# Antibody Fv design against Elongin-A

A phenylalanine in a loop between two helices marks this site on Elongin-A, where hydrophobic side chains mix with arginine, lysine and glutamate. The binder is an antibody Fv. All structures and mutation effects described here are computed, and none has been measured in the laboratory.

Target sequence, possibly a single domain: MMRRDQIRAHKRPTPTLVDLCVQKVIHNVRYLGNVGSFDQHMLEQILPHCTADQLMHVEKSTKGRDLSPVTDKLWKKFFEKQFGTNSTDEVIKRMKEKRVSFRWMQLFESLMGK

Starting Fv: VH: EVKLVESEGGLVQPGSSMKFSCTASGFTYSGFWGAWVRQVPGKGLEWVANIFFAGDRIDYLDSLKSRFIISRDNAKNILYLQMSSLKSEDTATYYCARNYLFDGLDYWGQGTTLTVSS VL: DIVMTQSQKFMSTSVGDRVSVTCKASQNVDRFLAWYQQKPGQSPKALIYSALFRDSGVPDRFTGSGSGTDFTLTINNVQSEDLAYFCQQNYSRRLTFGGGTKLEIK

Here is the predicted structure of the unmutated complex.
């Protein structure tokens, strides 16, 4: 399994080249599509800046890679924002009771879909 | 014990209206989606309508959208199906059911039969 | 809408046999798939939820498998009743059912 080296960060006022690249992608997040080639650390910095619609586009444009290790918690936040804490807690409780595990993107899409 | 009971069916003429109710006991219906499904004798199951927890989201089979109205009374724990401009092709057994995300339709009523005949 | 196809409408079998009922979705429905059993003159009864899991009180001779677009209900030790089995996707709020598969005993 190929391991991606960590991006180095320093306590200094001048951003690194990696920081500048990440900030440029964040500034243009609305144009993101296929992110299959991004390492997980970059995705963790970039994808939280997506709206739900933008993140859905990224999910559907990215082929051959499961983004859920990064995105599932973001989809949970979108679900909670849309349907409230009580509804989110009830879904968690019911998944435990039924011994099932569904991605929050799918639960969000199921309730928001037409 | 979870239970769903549909109101009495009947024989009606084309163009008539009918309203079914579904009374839930053993659980609080407002925590679930309400659903109606129908079955023509000798045929498969056809989803008719869904209604969300507070009644704020409703989906219909497209061919029924102009004639059928699903509603719920959460205080009384009742689901309704109002049917108007009935046609012979609406002849079927109608089932109420509950739904919740990945559960599917885990409890069904016993069914109530509508016959539309001229 | 998502089309659910059960290609075999009738299956001949004998009591005690093992049979497999198949269901195909026109698009990926993940594991949002349920199976129902219907006896003549009765309402459907829930058997399997989330493609894989038996509903409460369902005997372990019923097994669900599959994900995505291809799903199977395996029935061991078939009983002596004429029964119908339906798949249904709940990936969409607009639920759809397969056409059903009826076991013909003997």
């Amino acid at each position: 399994m190929m391991r991606r080296d960590q991006i180095r960060a320093h306590k200094r006022p001048t951003p690194t080249l990696v920081d500048l690249c990440v900030q440029k992608v964040i500034h243009n997040v609305r144009y993101l599509g296929n992110v299959g080639s991004f390492d997980q650390h970059m995705l963790e910095q970039i994808l939280p800046h997506c709206t739900a619609d933008q993140l859905m586009h990224v999910e559907k444009s990215t082929k051959g890679r499961d983004l859920s290790p990064v995105t599932d918690k973001l989809w949970k936040k979108f679900f909670e924002k849309q349907f409230g804490t009580n509804s989110t807690d009830e879904v968690i409780k019911r998944m435990k009771e039924k011994r099932v595990s569904f991605r929050w993107m799918q639960l969000f899409e199921s309730l928001m879909g037409k | 014990e979870v239970k769903l009971v549909e109101s009495e069916g009947g024989l009606v003429q084309p163009g008539s209206s009918m309203k079914f109710s579904c009374t839930a006991s053993g659980f609080t219906y407002s925590g679930f989606w309400g659903a109606w499904v129908r079955q023509v004798p000798g045929k498969g199951l056809e989803w008719v309508a869904n209604i969300f927890f507070a009644g704020d989201r409703i989906d219909y089979l497209d061919s029924l959208k102009s004639r059928f109205i699903i509603s719920r009374d959460n205080a009384k724990n009742i689901l309704y199906l109002q049917m108007s401009s009935l046609k012979s092709e609406d002849t079927a057994t109608y089932y109420c059911a509950r739904n919740y995300l990945f559960d599917g339709l885990d409890y069904w009523g016993q069914g109530t039969t509508l016959t539309v005949s001229s | 809408d998502i089309v659910m196809t059960q290609s075999q409408k009738f299956m001949s079998t004998s009591v005690g046999d093992r049979v497999s009922v198949t269901c195909k979705a026109s698009q990926n429905v993940d594991r949002f798939l349920a199976w129902y059993q219907q006896k003549p003159g009765q309402s459907p009864k829930a058997l399997i939820y989330s493609a894989l899991f038996r509903d409460s009180g369902v005997p372990d001779r019923f097994t669900g498998s599959g994900s995505g677009t291809d799903f199977t209900l395996t029935i061991n030790n078939v009983q002596s009743e004429d029964l119908a089995y339906f798949c249904q996707q709940n990936y969409s709020r607009r639920l759809t059912f397969g056409g059903g598969t009826k076991l013909e005993i003997k």

Binder residues carry H: for the heavy chain or L: for the light chain, and target residues have no prefix. Numbering is sequential along each chain and follows no antibody scheme. Each step mutates the parent sequence, the best design so far, and is compared with it.

Step 1. L:Tyr49Lys replaces a framework tyrosine that lies against Lys98 and Val100 and hydrogen-bonds to the Lys98 backbone. Predicted binding is much weaker, and the tyrosine stays. The variant cannot be placed reliably on the target, but losing the ring and putting a positive charge beside Lys98 are both plausible costs.

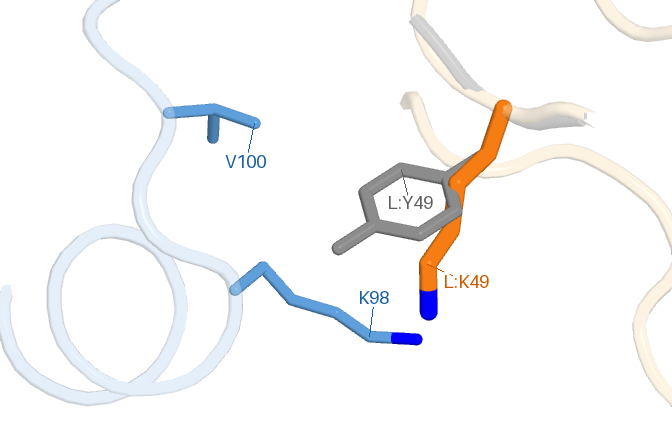
L:Tyr49Lys overlaid on the parent pose, with the old side chain in gray, the new one in orange, and target residues Lys98 and Val100 in blue. These views use one predicted model apiece and draw its polar contacts as dashes; the text follows the consensus of the predictions, so the two can differ.

Step 2. H:Tyr100Phe removes the hydroxyl from a CDR-H3 ring that rests on Arg94. Predicted binding is about the same, so the mutation is not kept. The phenylalanine touches Glu90 and Val91 as well as Arg94. Elsewhere, H:Phe52 moves from Leu111 to Phe83, H:Phe53 meets Ser87, L:Asp55 forms a salt bridge with Lys98, and H:Arg57 loses its hydrogen bond to the Leu111 backbone. These gains and losses may cancel.

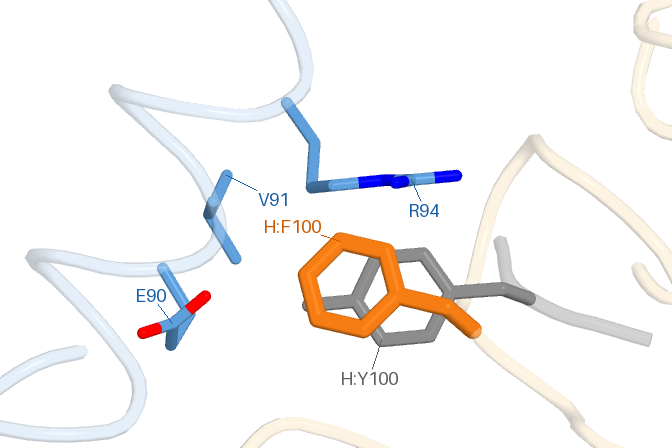
H:Tyr100Phe with Glu90, Val91 and Arg94.

Step 3. L:Phe32Tyr adds a hydroxyl to the CDR-L1 ring that contacts Phe102, Gln106 and Leu107. The result is much weaker predicted binding, and the parent sequence stands. No dependable pose emerges. One possibility is that this largely nonpolar spot offers the hydroxyl neither room nor a partner.

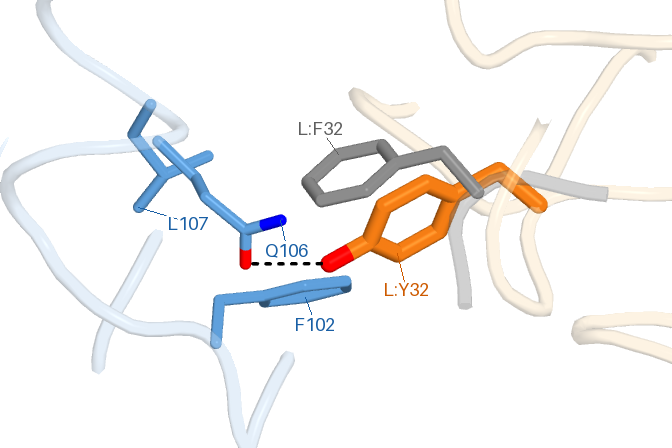
L:Phe32Tyr with target residues Phe102, Gln106 and Leu107.

Step 4. L:Asp30Leu puts a hydrophobic side chain in place of a CDR-L1 aspartate that only grazes Gln106. Predicted binding hardly moves, and the aspartate is retained. Leucine makes fuller contact with Gln106, while the H:Arg57 bond to Leu111 disappears. Trading the charge for a modest nonpolar contact seems to bring no net benefit.

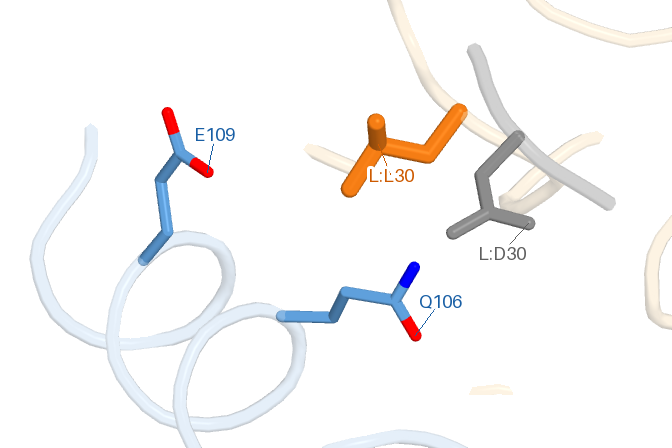
L:Asp30Leu with Gln106 and Glu109.

Step 5. H:Phe102Lys changes the CDR-H3 residue that sits among Arg94, Met95, Lys98, Val100, Leu107 and the target's own Phe102. Predicted binding becomes much weaker, and the mutation is dropped. The model of the complex is too uncertain to give new contacts. A hydrophobic pocket edged with positive charges is probably a poor place for lysine.

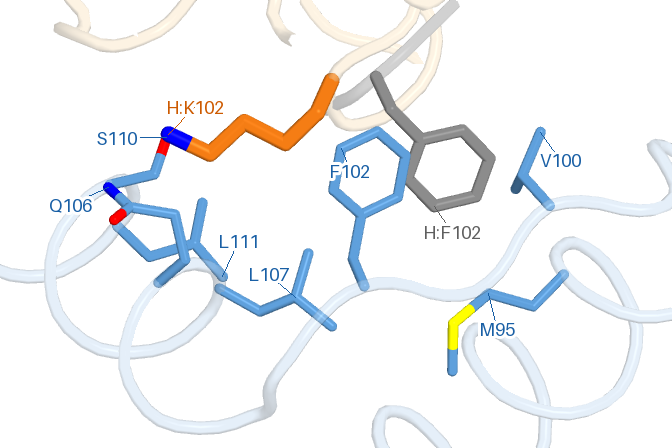
H:Phe102Lys overlaid on the parent pose, with target residues including Met95, Val100, Phe102 and Leu107.

Step 6. L:Tyr49Val places a small, branched side chain where the tyrosine meets Lys98 and Val100. The variant has weaker predicted binding and is set aside. Its pose is uncertain. Valine, like lysine, lacks the ring and its hydroxyl, which suggests that the tyrosine's shape and backbone hydrogen bond matter.

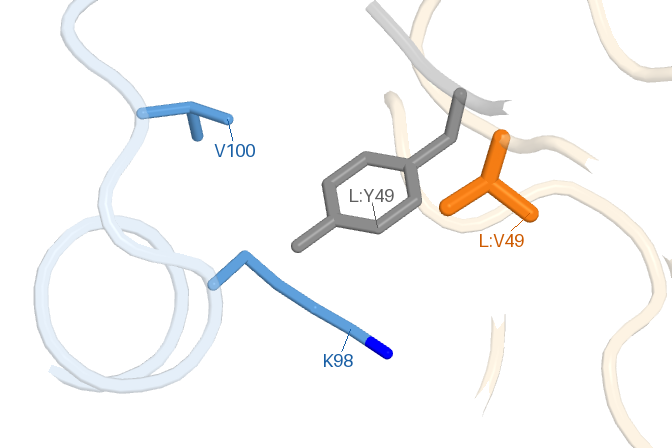
L:Tyr49Val with Lys98 and Val100.

Step 7. H:Trp33Val shrinks the CDR-H1 residue that leans on Leu111. Predicted binding is weaker, so tryptophan remains. There is no trustworthy pose to inspect, but valine may be too short to cover the leucine as the broad indole ring does.

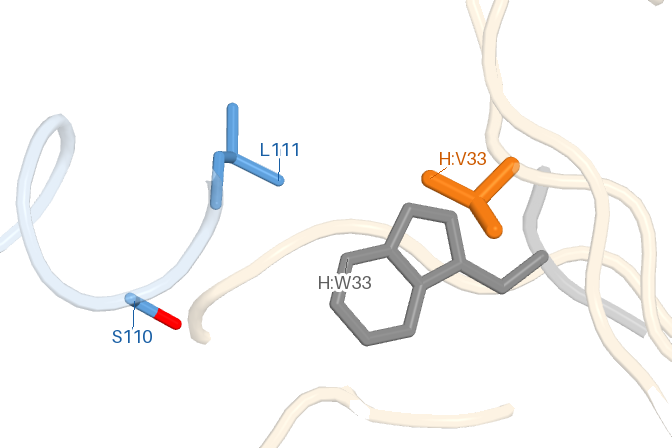
H:Trp33Val with Ser110 and Leu111.

Step 8. L:Phe53His exchanges a CDR-L2 ring that contacts Val100 for a smaller, more polar one. Predicted binding is stronger, and this variant becomes the parent sequence. Histidine touches the same valine, so the contacts do not explain the gain. A polar ring may simply be better suited to a loop that also carries Lys98 and Arg99.

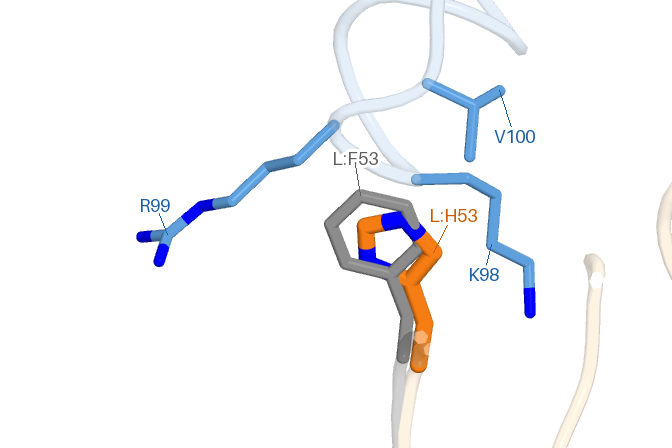
L:Phe53His with Lys98, Arg99 and Val100.

Step 9. L:Asp30Tyr introduces a large aromatic side chain where aspartate just brushes Phe102 and Gln106. This gives much stronger predicted binding and is carried forward with L:His53. The tyrosine lies against Gln106, and L:Tyr91 gains packing against Ser110. Since leucine also reaches Gln106 without benefit, the gain probably depends on tyrosine's flat ring, its longer reach or its hydroxyl.

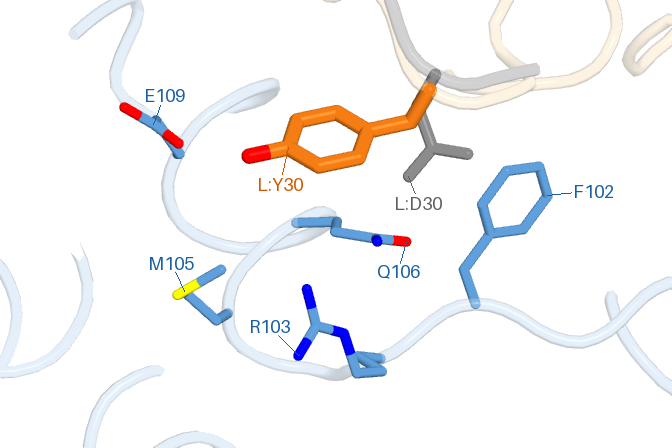
L:Asp30Tyr with target residues Phe102, Arg103, Met105, Gln106 and Glu109.

Step 10. H:Gly31Lys adds a long, charged side chain at a CDR-H1 position in marginal contact with Arg94. Predicted binding is essentially unchanged, and glycine stays. The lysine finds no lasting partner on the target and probably faces solvent.

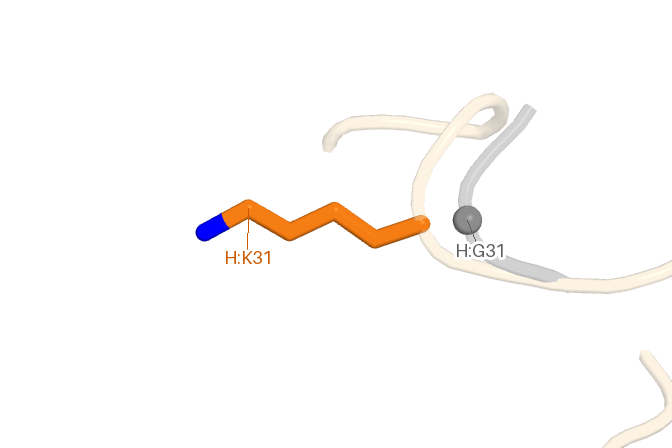
H:Gly31Lys, with no target residue near enough to be drawn.

Step 11. H:Gly31Ala adds only a methyl group to the same glycine at the fringe of Arg94. Again predicted binding holds level, and the parent sequence is kept. Alanine makes no stable target contact, while L:Arg93 settles against Gly113 and H:Arg57 loses its bond to Leu111. The position appears to be peripheral.

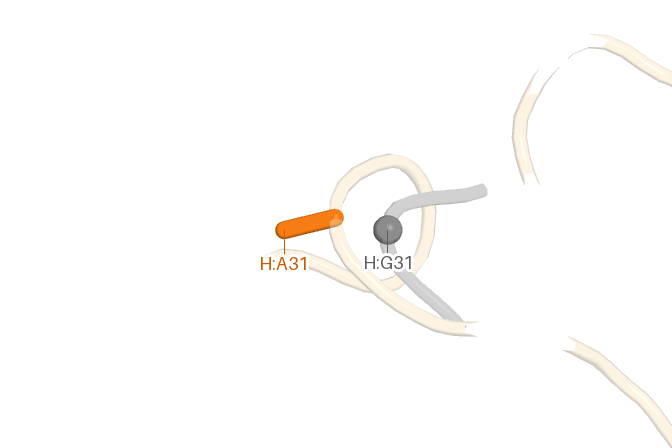
H:Gly31Ala, with no target residue within drawing range.

Step 12. H:Phe32Tyr puts a hydroxyl on the CDR-H1 ring that lies against Arg94. There is no appreciable change in predicted binding, so phenylalanine remains. Tyrosine keeps the Arg94 contact, which suggests that the ring does the work and the hydroxyl is merely tolerated.

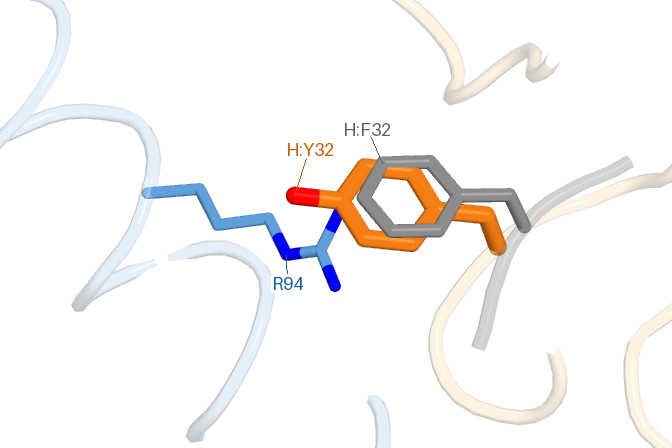
H:Phe32Tyr with Arg94.

Step 13. H:Phe32Glu replaces that ring beside Arg94 with a negatively charged side chain. Predicted binding comes out weaker, and the mutation is discarded. Glutamate forms no salt bridge or other steady target contact. H:Tyr100 gains contact with Glu90 and L:Arg93 with Gly113, but the H:Arg57 bond to Leu111 is lost. An exposed carboxylate may prefer water, whereas a ring can lie along the arginine.

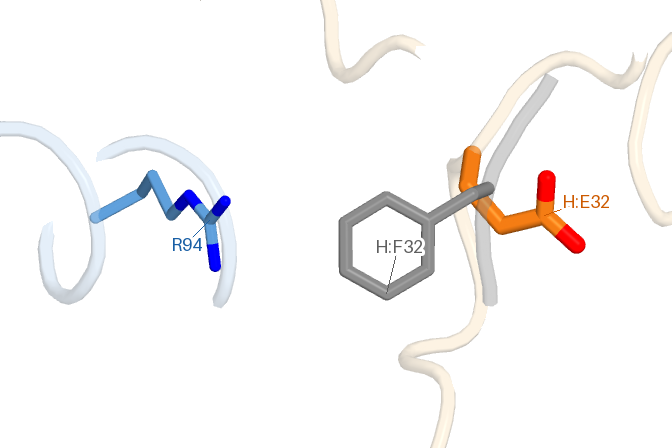
H:Phe32Glu with Arg94.

Step 14. H:Phe102Tyr adds a hydroxyl to the ring surrounded by Arg94, Met95, Lys98, Val100, Phe102 and Leu107. Predicted binding is weaker than for the parent sequence, which is retained. The tyrosine hydrogen-bonds to the backbones of Val91 and Met95 and keeps the packing, except with Lys98. The new bonds may not repay the cost of stripping water from the hydroxyl and fitting it into the pocket.

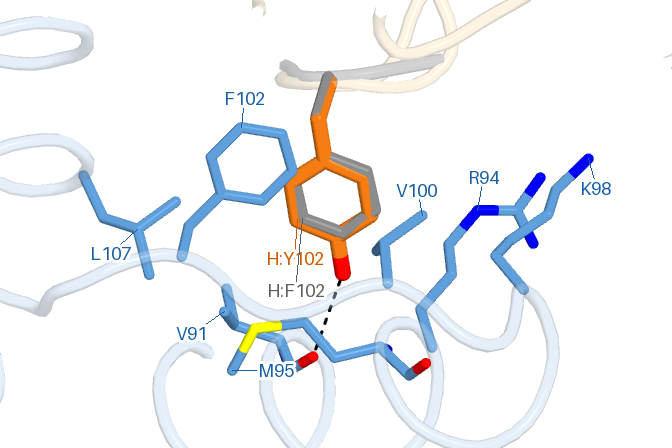
H:Phe102Tyr with target residues Val91, Arg94, Met95, Lys98, Val100, Phe102 and Leu107.

Step 15. H:Phe32Asp substitutes a shorter acid for the ring that touches Arg94. Weaker predicted binding follows, and phenylalanine stays. Aspartate has no steady contact with the target. L:Arg93 gains packing against Leu111, while H:Phe52 and H:Arg57 lose their contacts with it. As with glutamate, opposite charge seems a poor substitute for the ring.

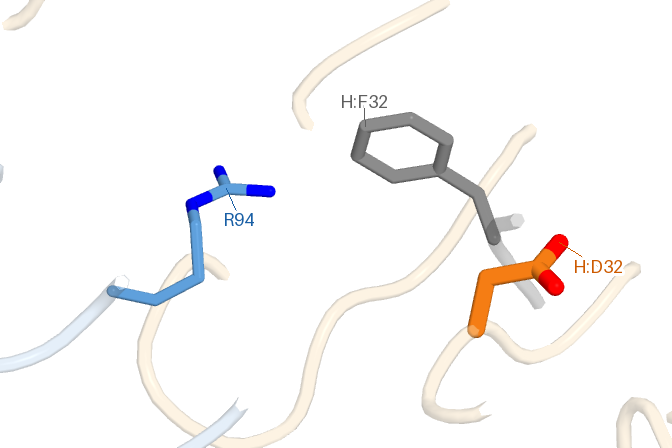
H:Phe32Asp with Arg94.

Step 16. L:Tyr91Phe removes the hydroxyl from a CDR-L3 tyrosine that hydrogen-bonds to Glu109, rests against Glu109 and Ser110, and bonds to Ser110 through its own backbone. Predicted binding is stronger, and the mutation joins the parent sequence. Phenylalanine keeps all of these contacts except the hydrogen bond to Glu109. In the new model L:Tyr30 bonds to Glu109 and Lys60, so removing one hydroxyl may free the glutamate for another.

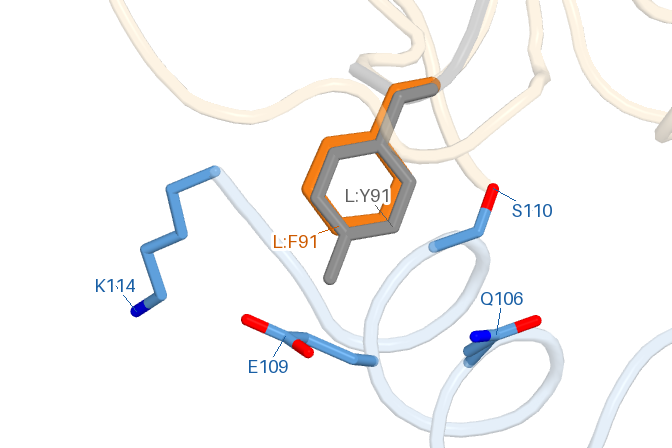
L:Tyr91Phe with Gln106, Glu109, Ser110 and Lys114.

Step 17. L:Tyr30Thr puts a short, hydroxyl-bearing side chain in place of the tyrosine that now covers Gln106 and bonds to Lys60 and Glu109. Predicted binding is much weaker, so tyrosine is kept. Threonine scarcely reaches Gln106 and makes neither hydrogen bond, and L:Phe32 loses contact with Leu107. The ring apparently supplies both a packing surface and the length needed to position the hydroxyl.

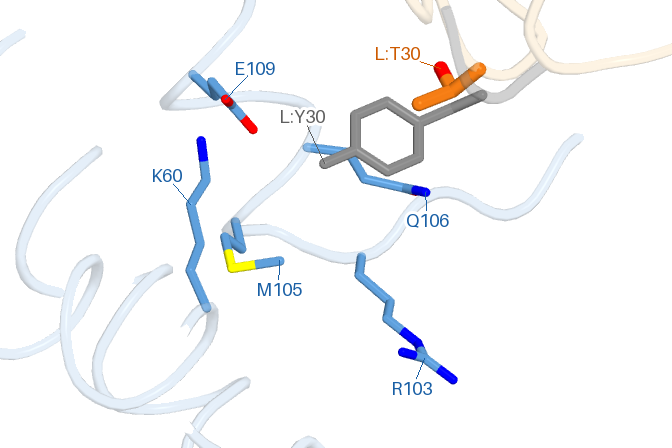
L:Tyr30Thr with Lys60, Arg103, Met105, Gln106 and Glu109.

Step 18. H:Tyr100Trp enlarges the CDR-H3 ring that rests on Arg94. Predicted binding stays about where it is, and the mutation is not adopted. Tryptophan contacts Glu90, Val91 and Arg94, but H:Leu101 loses Val91. The larger ring may partly take over a contact that its neighbor already supplies.

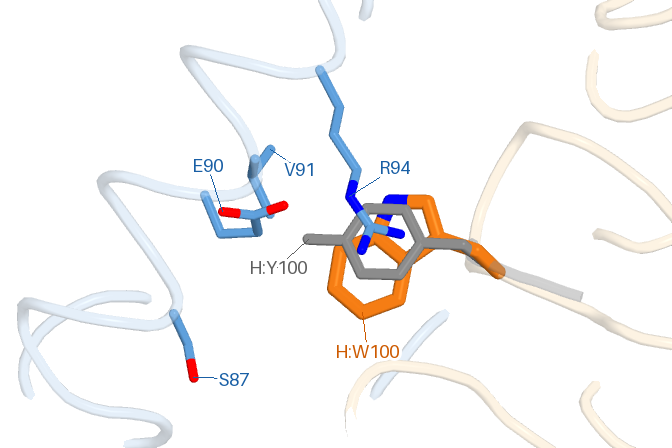
H:Tyr100Trp with Ser87, Glu90, Val91 and Arg94.

The best design overall is L:Asp30Tyr/L:Phe53His/L:Tyr91Phe, with the heavy chain unchanged. Its predicted binding is much stronger than that of the starting Fv, and its interface is modelled with confidence.

Final Fv: VH: EVKLVESEGGLVQPGSSMKFSCTASGFTYSGFWGAWVRQVPGKGLEWVANIFFAGDRIDYLDSLKSRFIISRDNAKNILYLQMSSLKSEDTATYYCARNYLFDGLDYWGQGTTLTVSS VL: DIVMTQSQKFMSTSVGDRVSVTCKASQNVYRFLAWYQQKPGQSPKALIYSALHRDSGVPDRFTGSGSGTDFTLTINNVQSEDLAYFCQQNFSRRLTFGGGTKLEIK

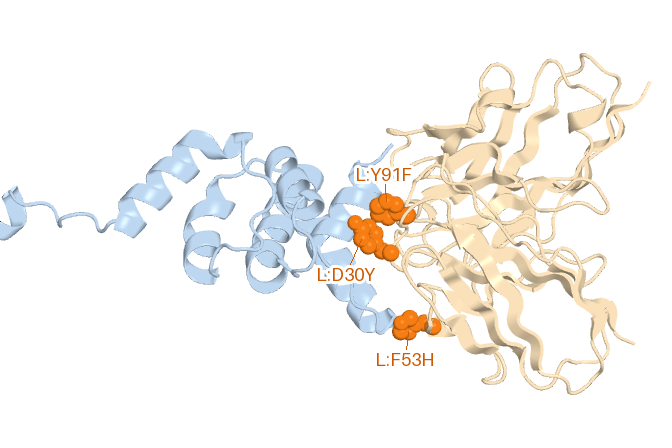
The whole final complex, with the target in pale blue, the binder in pale orange and the side chains that differ from the start as orange spheres.

Against this target, the predictions favor an interface built on aromatic rings. Plain phenylalanine suits both H:102, in the pocket around Met95, Val100 and Leu107, and L:32, against Phe102, Gln106 and Leu107. Tyrosine is favored at L:49, where it bonds to the Lys98 backbone, and at L:30, where it covers Gln106 and reaches Lys60 and Glu109. With L:Tyr30 present, phenylalanine is preferred at L:91. The models also favor histidine at L:53 beside Val100, tryptophan at H:33 over Leu111, and phenylalanine or tyrosine at H:32 against Arg94. The choice of ring at H:100 and the substitutions tried at H:31 make little difference.

The predictions argue against lysine at H:102 or L:49, acids at H:32, short side chains at L:30, L:49 or H:33, and an added hydroxyl at H:102 or L:32.